The target is the phage-like element PBSX protein XkdH, from Bacillota.

Target sequence: MSYEKLLTHECDIYHLKTKFNDDSGFGIPAEDRQEEYYYEEVPDVKATKCYFVSKSQSIVQGEPNTEVVEAWLVHFFLTEDIRTNSKVIWDGVAYKTQKPRKIRNHHQEVVLIRRDNL

Starting binder: GYFELYEYDEEDDATLYVEIVEYDDGTGRYLLNYENYGNKIFLDIKAYDDEGNGLFSVIYRPTDDPDDYDNYIKATIPRDDALELILEELAFVQ

Every structure and binding outcome here is a computational prediction, and none comes from an experiment.

## Step 1: K74M and F92D

Mutating the binder with K74M and F92D is predicted to be harmless, and the starting design remains the running best. Position 74 hydrogen-bonds to target Tyr51 through the backbone, so methionine keeps that bond. On the binder's helix, Phe92 lies against target Asn105 and His106, whereas Asp92 forms a salt bridge with target Arg104, perhaps an even exchange.

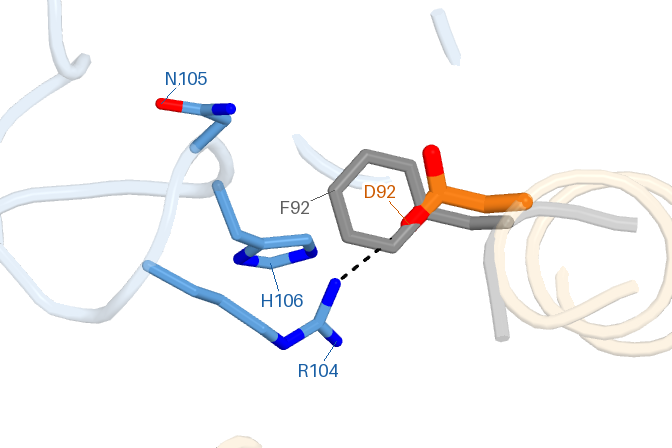
F92D beside target Arg104, Asn105 and His106, with the old side chain gray, the new one orange and target residues blue. Throughout, dashed lines are the polar contacts of just the one model drawn; the description keeps to bonds found in a majority of the models.

## Step 2: A75L and L85I

Together, A75L and L85I give a predicted loss. Binder Ala75 grazes target Leu6, and binder Leu85 rests against target Ser2 and Leu6. The variant cannot be placed reliably, so its new contacts are unknown. Extra bulk at 75 or altered branching at 85 could spoil the fit around Leu6.

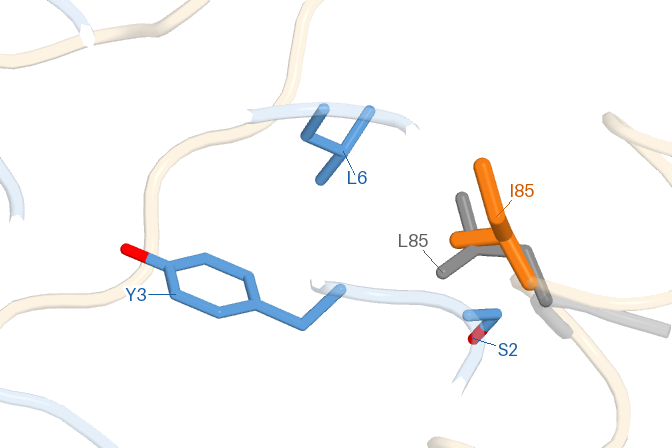
L85I with target Ser2, Tyr3 and Leu6.

## Step 3: Y60M and E88L

The pair Y60M and E88L is predicted to weaken binding greatly. Binder Tyr60 covers target Tyr3 and Leu6 and hydrogen-bonds to His106, while binder Glu88 hydrogen-bonds to target Ser2, including its backbone. The mutations remove a ring and the polar groups behind those bonds. No dependable binding mode emerges, and either change could be responsible.

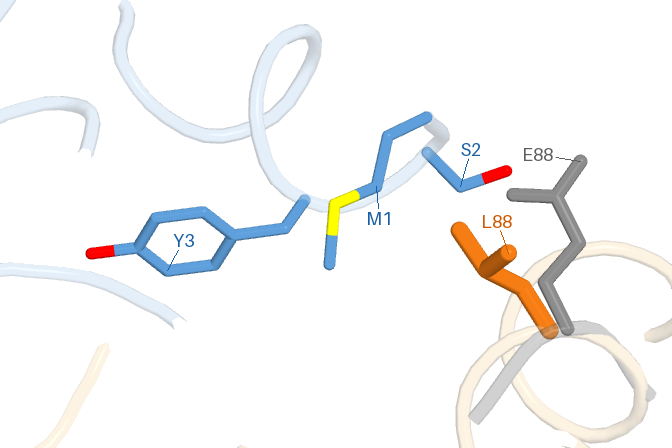
E88L near target Met1, Ser2 and Tyr3, with the variant superimposed on the earlier design's pose.

## Step 4: F42V and N71S

With F42V and N71S comes a large predicted loss. Binder Phe42 only brushes target Arg104, but Asn71, in a binder loop, sits against target Leu73 and hydrogen-bonds to His75 and Glu109. The variant's placement is uncertain. Asn71 has more to lose, though this pair alone cannot assign the blame.

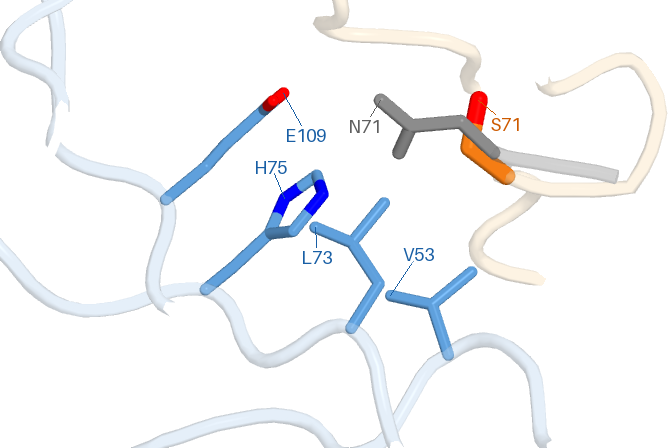
N71S among target Val53, Leu73, His75 and Glu109.

## Step 5: N71S

On its own, N71S is predicted to be very harmful, so F42V is not needed to explain the previous loss. Again the complex is poorly defined. The asparagine amide can donate and accept hydrogen bonds, and the shorter serine probably cannot reach both target His75 and Glu109.

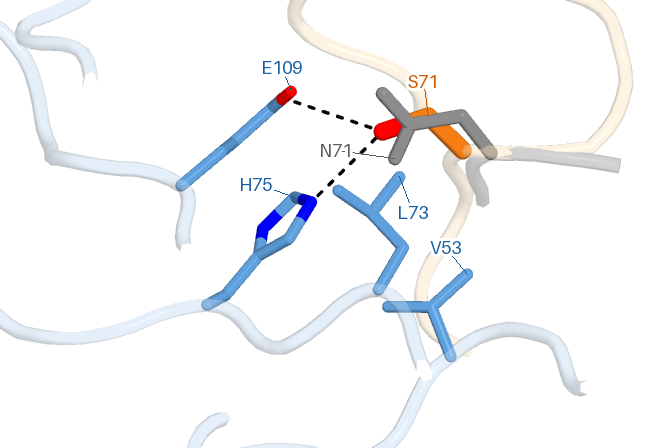
The single mutation N71S, with target Val53, Leu73, His75 and Glu109.

## Step 6: L43F and I73R

Combining L43F with I73R sharply weakens predicted binding. Binder Leu43 makes only glancing contact with target Arg104, whereas binder Ile73 nestles among the rings of target Tyr3, Tyr51 and His75. A long, charged arginine plausibly suits that aromatic patch poorly, but the variant has no trustworthy geometry, and L43F may contribute.

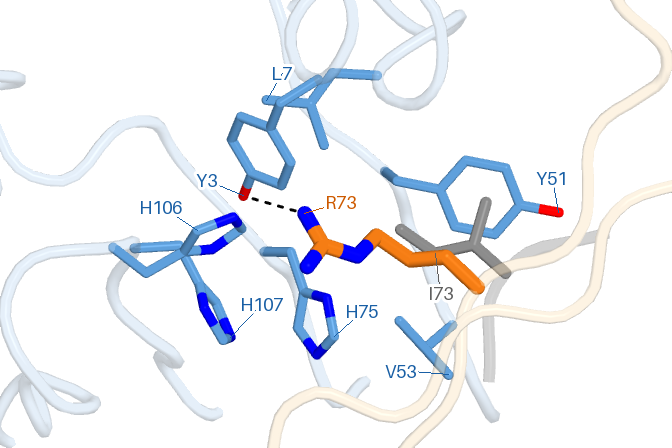
I73R and its target surroundings, including Tyr3, Tyr51 and His75.

## Step 7: F42D and A75W

F42D and A75W are predicted to be strongly harmful together. Both original strand residues make marginal contacts, Phe42 with target Arg104 and Ala75 with target Leu6, which do little to explain why the variant finds no clear seat. Tryptophan may be too large for the space, or aspartate may unsettle the binder's sheet.

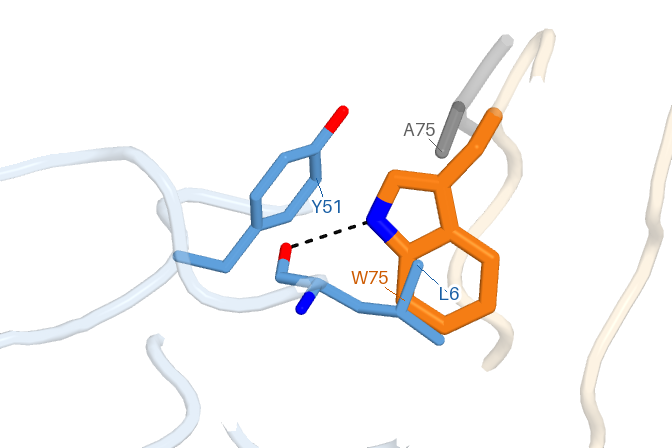
A75W next to target Leu6 and Tyr51.

## Step 8: T27R and S57N

Predicted binding is essentially unchanged by T27R and S57N, and neither is kept. These binder strand positions have no consistent contact with the target before or after mutation, which fits the neutral result.

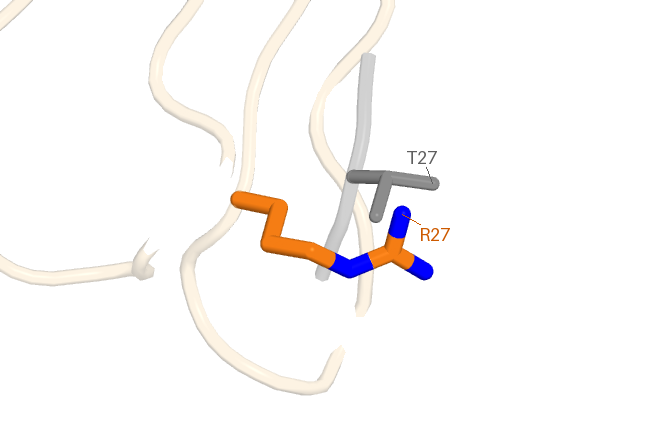
T27R, with no target residue near enough to draw.

## Step 9: L85F and E89F

Introducing L85F and E89F into the binder's helix produces a large predicted loss. Leu85 had fitted against target Ser2 and Leu6, and Glu89 had hydrogen-bonded to target His106. Where the new rings would lie is unresolved. They may crowd this face of the helix, and phenylalanine cannot replace the carboxylate's hydrogen bond.

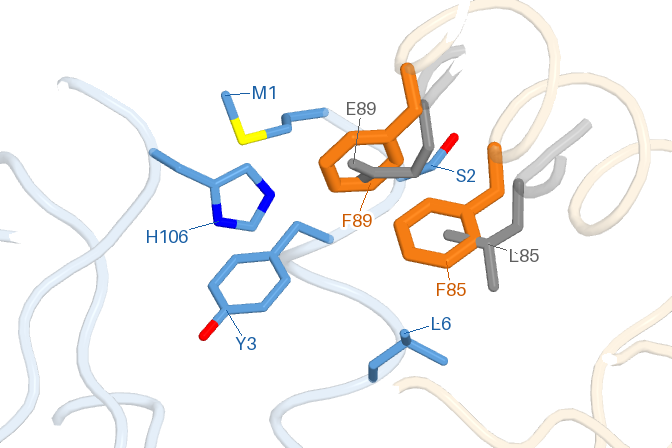
L85F and E89F with target Met1, Ser2, Tyr3, Leu6 and His106.

## Step 10: Y60F

Y60F is predicted to strengthen binding, and this variant becomes the running best. Binder Phe60 still covers target Tyr3 and Leu6, and now leans against His106 where tyrosine made a hydrogen bond. Elsewhere, binder Asn39 meets target Arg104, binder Leu43 meets His106, and binder Pro62 gains a backbone hydrogen bond with target His107. Burying a hydroxyl means stripping away its water, so the old bond may not have repaid its cost, and the plain ring may allow a closer fit.

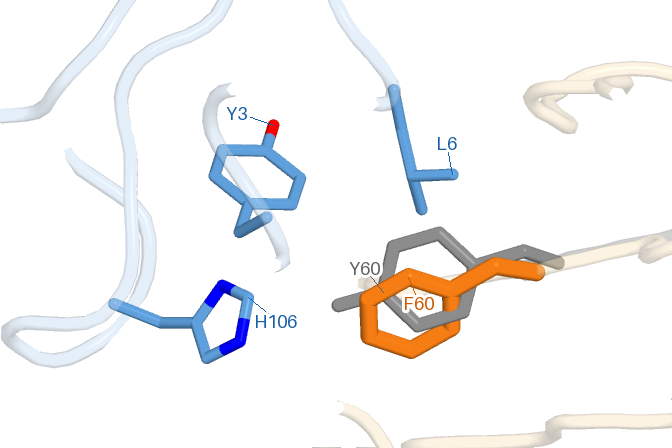
Y60F alongside target Tyr3, Leu6 and His106.

## Step 11: E10P and P62F

Adding E10P and P62F brings a large predicted gain, and both join Y60F in the running best. Binder Pro62 contacted target His75, His106 and His107. Phe62 gives up His75 and the backbone bond to His107, but spans Ile103, Arg104, His106 and His107.

The neighbors adjust too. Binder Lys40 gains a backbone hydrogen bond to Arg104, and binder Asp64 shifts from Ile103 to Arg104. The packing recently gained by binder Asn39 and Leu43 disappears, and binder Asp68 approaches the similarly charged target Glu109. Position 10, in a binder loop, has no lasting target contact either way, so the broad new ring is the likelier cause, although neither mutation is tested alone.

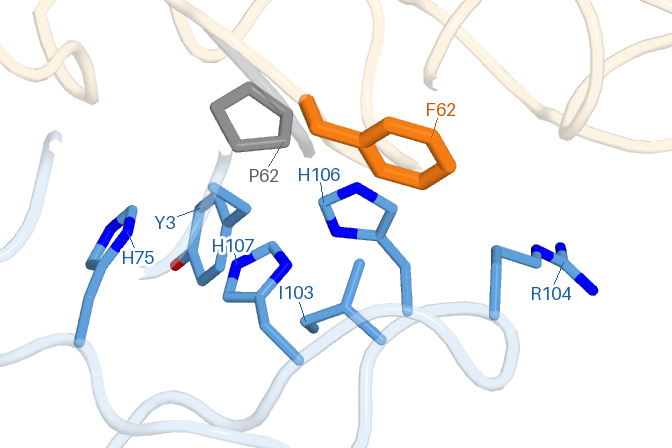
P62F with target residues including His75, Ile103, Arg104, His106 and His107.

## Step 12: N71D

Against the new running best, N71D is a predicted loss. Aspartate keeps the hydrogen bond to target His75 and touches Val53 in place of Leu73. However, it lacks the amide donor for target Glu109 and sets a negative charge beside that carboxylate. Trading a hydrogen bond for repulsion probably accounts for the result.

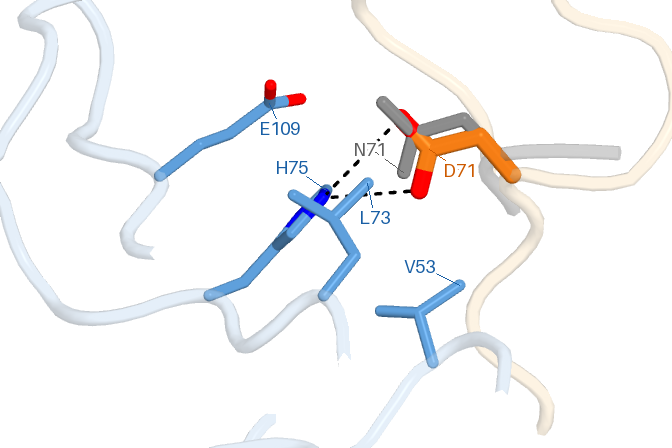
N71D amid target Val53, Leu73, His75 and Glu109.

## Step 13: E88D

E88D is predicted to be harmless, but is not carried forward. The shorter acid still hydrogen-bonds to target Ser2, though no longer to its backbone. Binder Glu84 gains a salt bridge with target Lys5, while binder Ala75 and Ile77 lose contact with target Leu6. These shifts may roughly cancel.

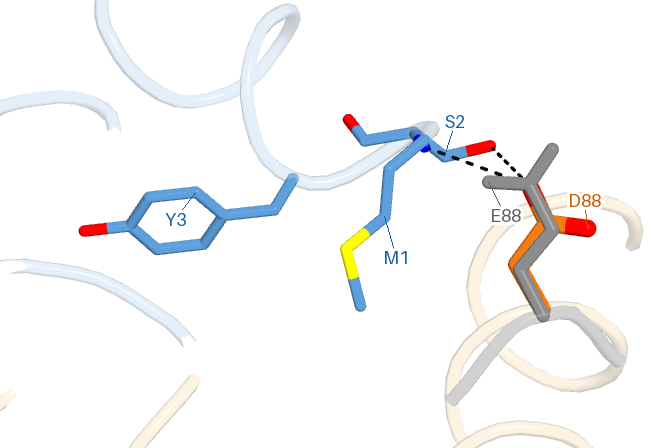
E88D beside target Met1, Ser2 and Tyr3.

## Step 14: F60I and F62G

The double mutation F60I and F62G is predicted to weaken binding severely. It removes the binder rings that cover target Tyr3, Leu6, Ile103, Arg104, His106 and His107, and leaves no convincing arrangement of the complex. Isoleucine lacks a flat face and glycine has no side chain, so lost packing is a reasonable inference, with each mutation's share unknown.

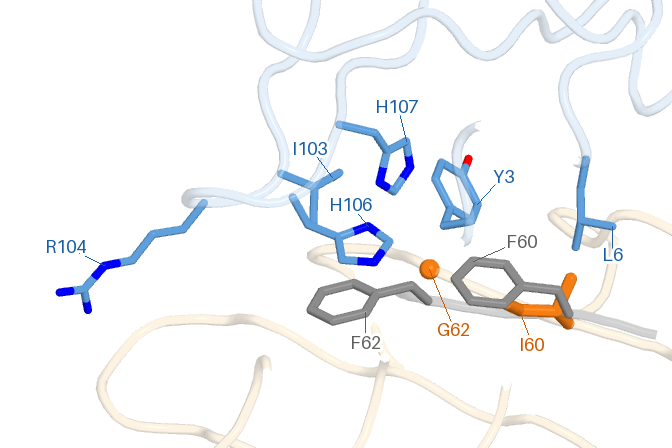
F60I and F62G with target Tyr3, Leu6, Ile103, Arg104, His106 and His107.

## Step 15: F62Y and N71W

For F62Y with N71W, the prediction is a large loss. Binder Tyr62 retains target Ile103, His106 and His107 but loses Arg104, as do binder Lys40 and Asp64. Binder Trp71 merely skims target Val53, abandoning Leu73 and the hydrogen bonds to His75 and Glu109. Binder Asp68 is no longer close to Glu109, which evidently does not compensate. The other substitutions at 71 make tryptophan the main suspect, but the added hydroxyl at 62 is not cleared.

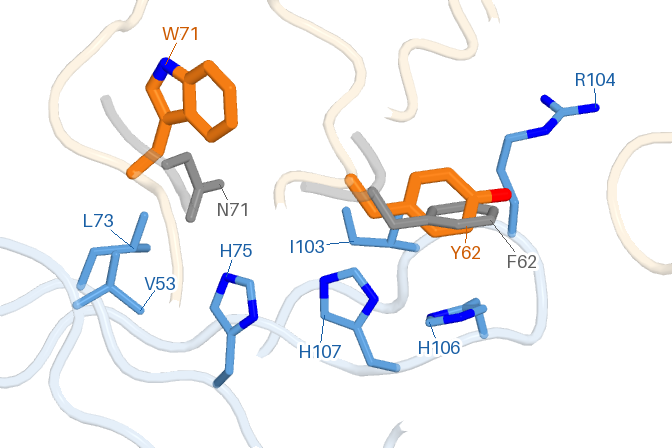
F62Y and N71W with target residues including Val53, His75, Arg104 and Glu109.

## Step 16: T63H

T63H makes no appreciable difference to predicted binding, so the running best stands. Although it adjoins Phe62 on the binder's strand, this residue only grazes target Ile103, whether it is threonine or histidine.

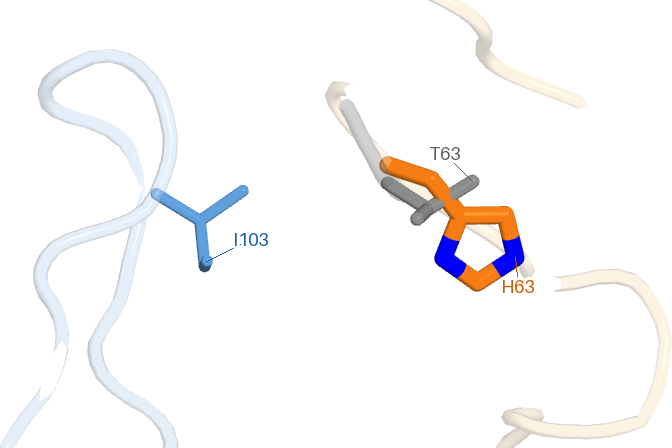
T63H near target Ile103.

## Step 17: T15S

The mutation T15S is predicted to be neutral and is not retained. It removes a methyl group from a binder strand position where neither side chain engages the target persistently.

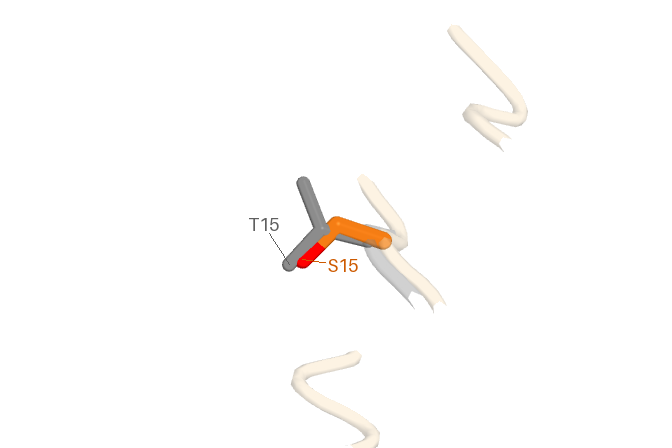
T15S, with no target residue within drawing distance.

## Step 18: N39W and Y72V

N39W and Y72V are predicted to be harmless together, leaving the running best unchanged. Binder loop residue 39 keeps its backbone hydrogen bond with target Arg104, which apparently tolerates the larger side chain. Binder residue 72 stays at the fringe of target Tyr51 and Val53 in both forms.

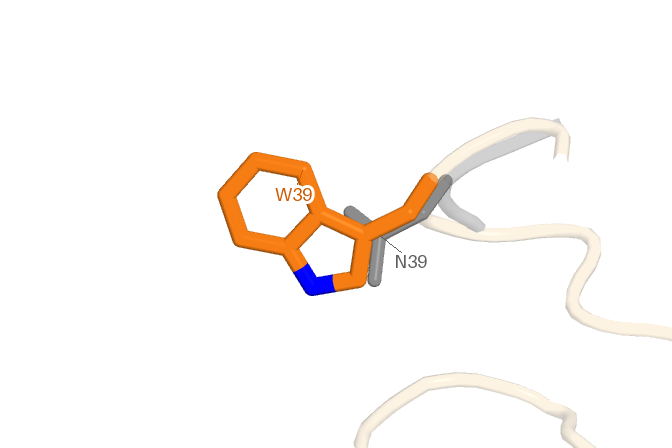
N39W, with no target residue close enough to be shown.

## The resulting design

The overall best is the design from step 11, carrying E10P, Y60F and P62F. It shows a large predicted gain over the start, and its interface is modelled with confidence.

Final binder: GYFELYEYDPEDDATLYVEIVEYDDGTGRYLLNYENYGNKIFLDIKAYDDEGNGLFSVIFRFTDDPDDYDNYIKATIPRDDALELILEELAFVQ

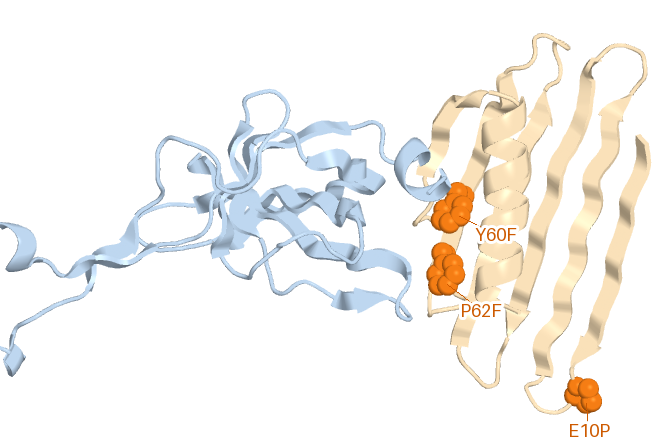
The whole final complex, with the target pale blue, the binder pale orange and side chains that differ from the start as orange spheres.

## What XkdH wants from a binder

The predictions favor phenylalanine at binder positions 60 and 62, the first against target Tyr3, Leu6 and His106, the second across Ile103, Arg104, His106 and His107. Only the benefit at 60 is shown in isolation. They also favor asparagine at binder position 71, bridging target His75 and Glu109, and retaining the binder's hydrophobic Ile73 among the target's rings.

Around this center, the modelled binder helix offers Leu85 to target Leu6, an acid at 88 to Ser2 and Glu89 to His106. Binder Asp64 and Asp81 pair with target Arg101 and Lys5, though neither bridge is probed by mutation. Backbone bonds at binder positions 39 and 74 survive the side-chain changes tried.

The predictions argue most directly against a shorter or negatively charged residue at binder position 71. On the weaker evidence of paired mutations, they also discourage removing the rings at 60 and 62, placing a charge at 73, making 88 nonpolar, and adding bulk at 71, 75, 85 or 89.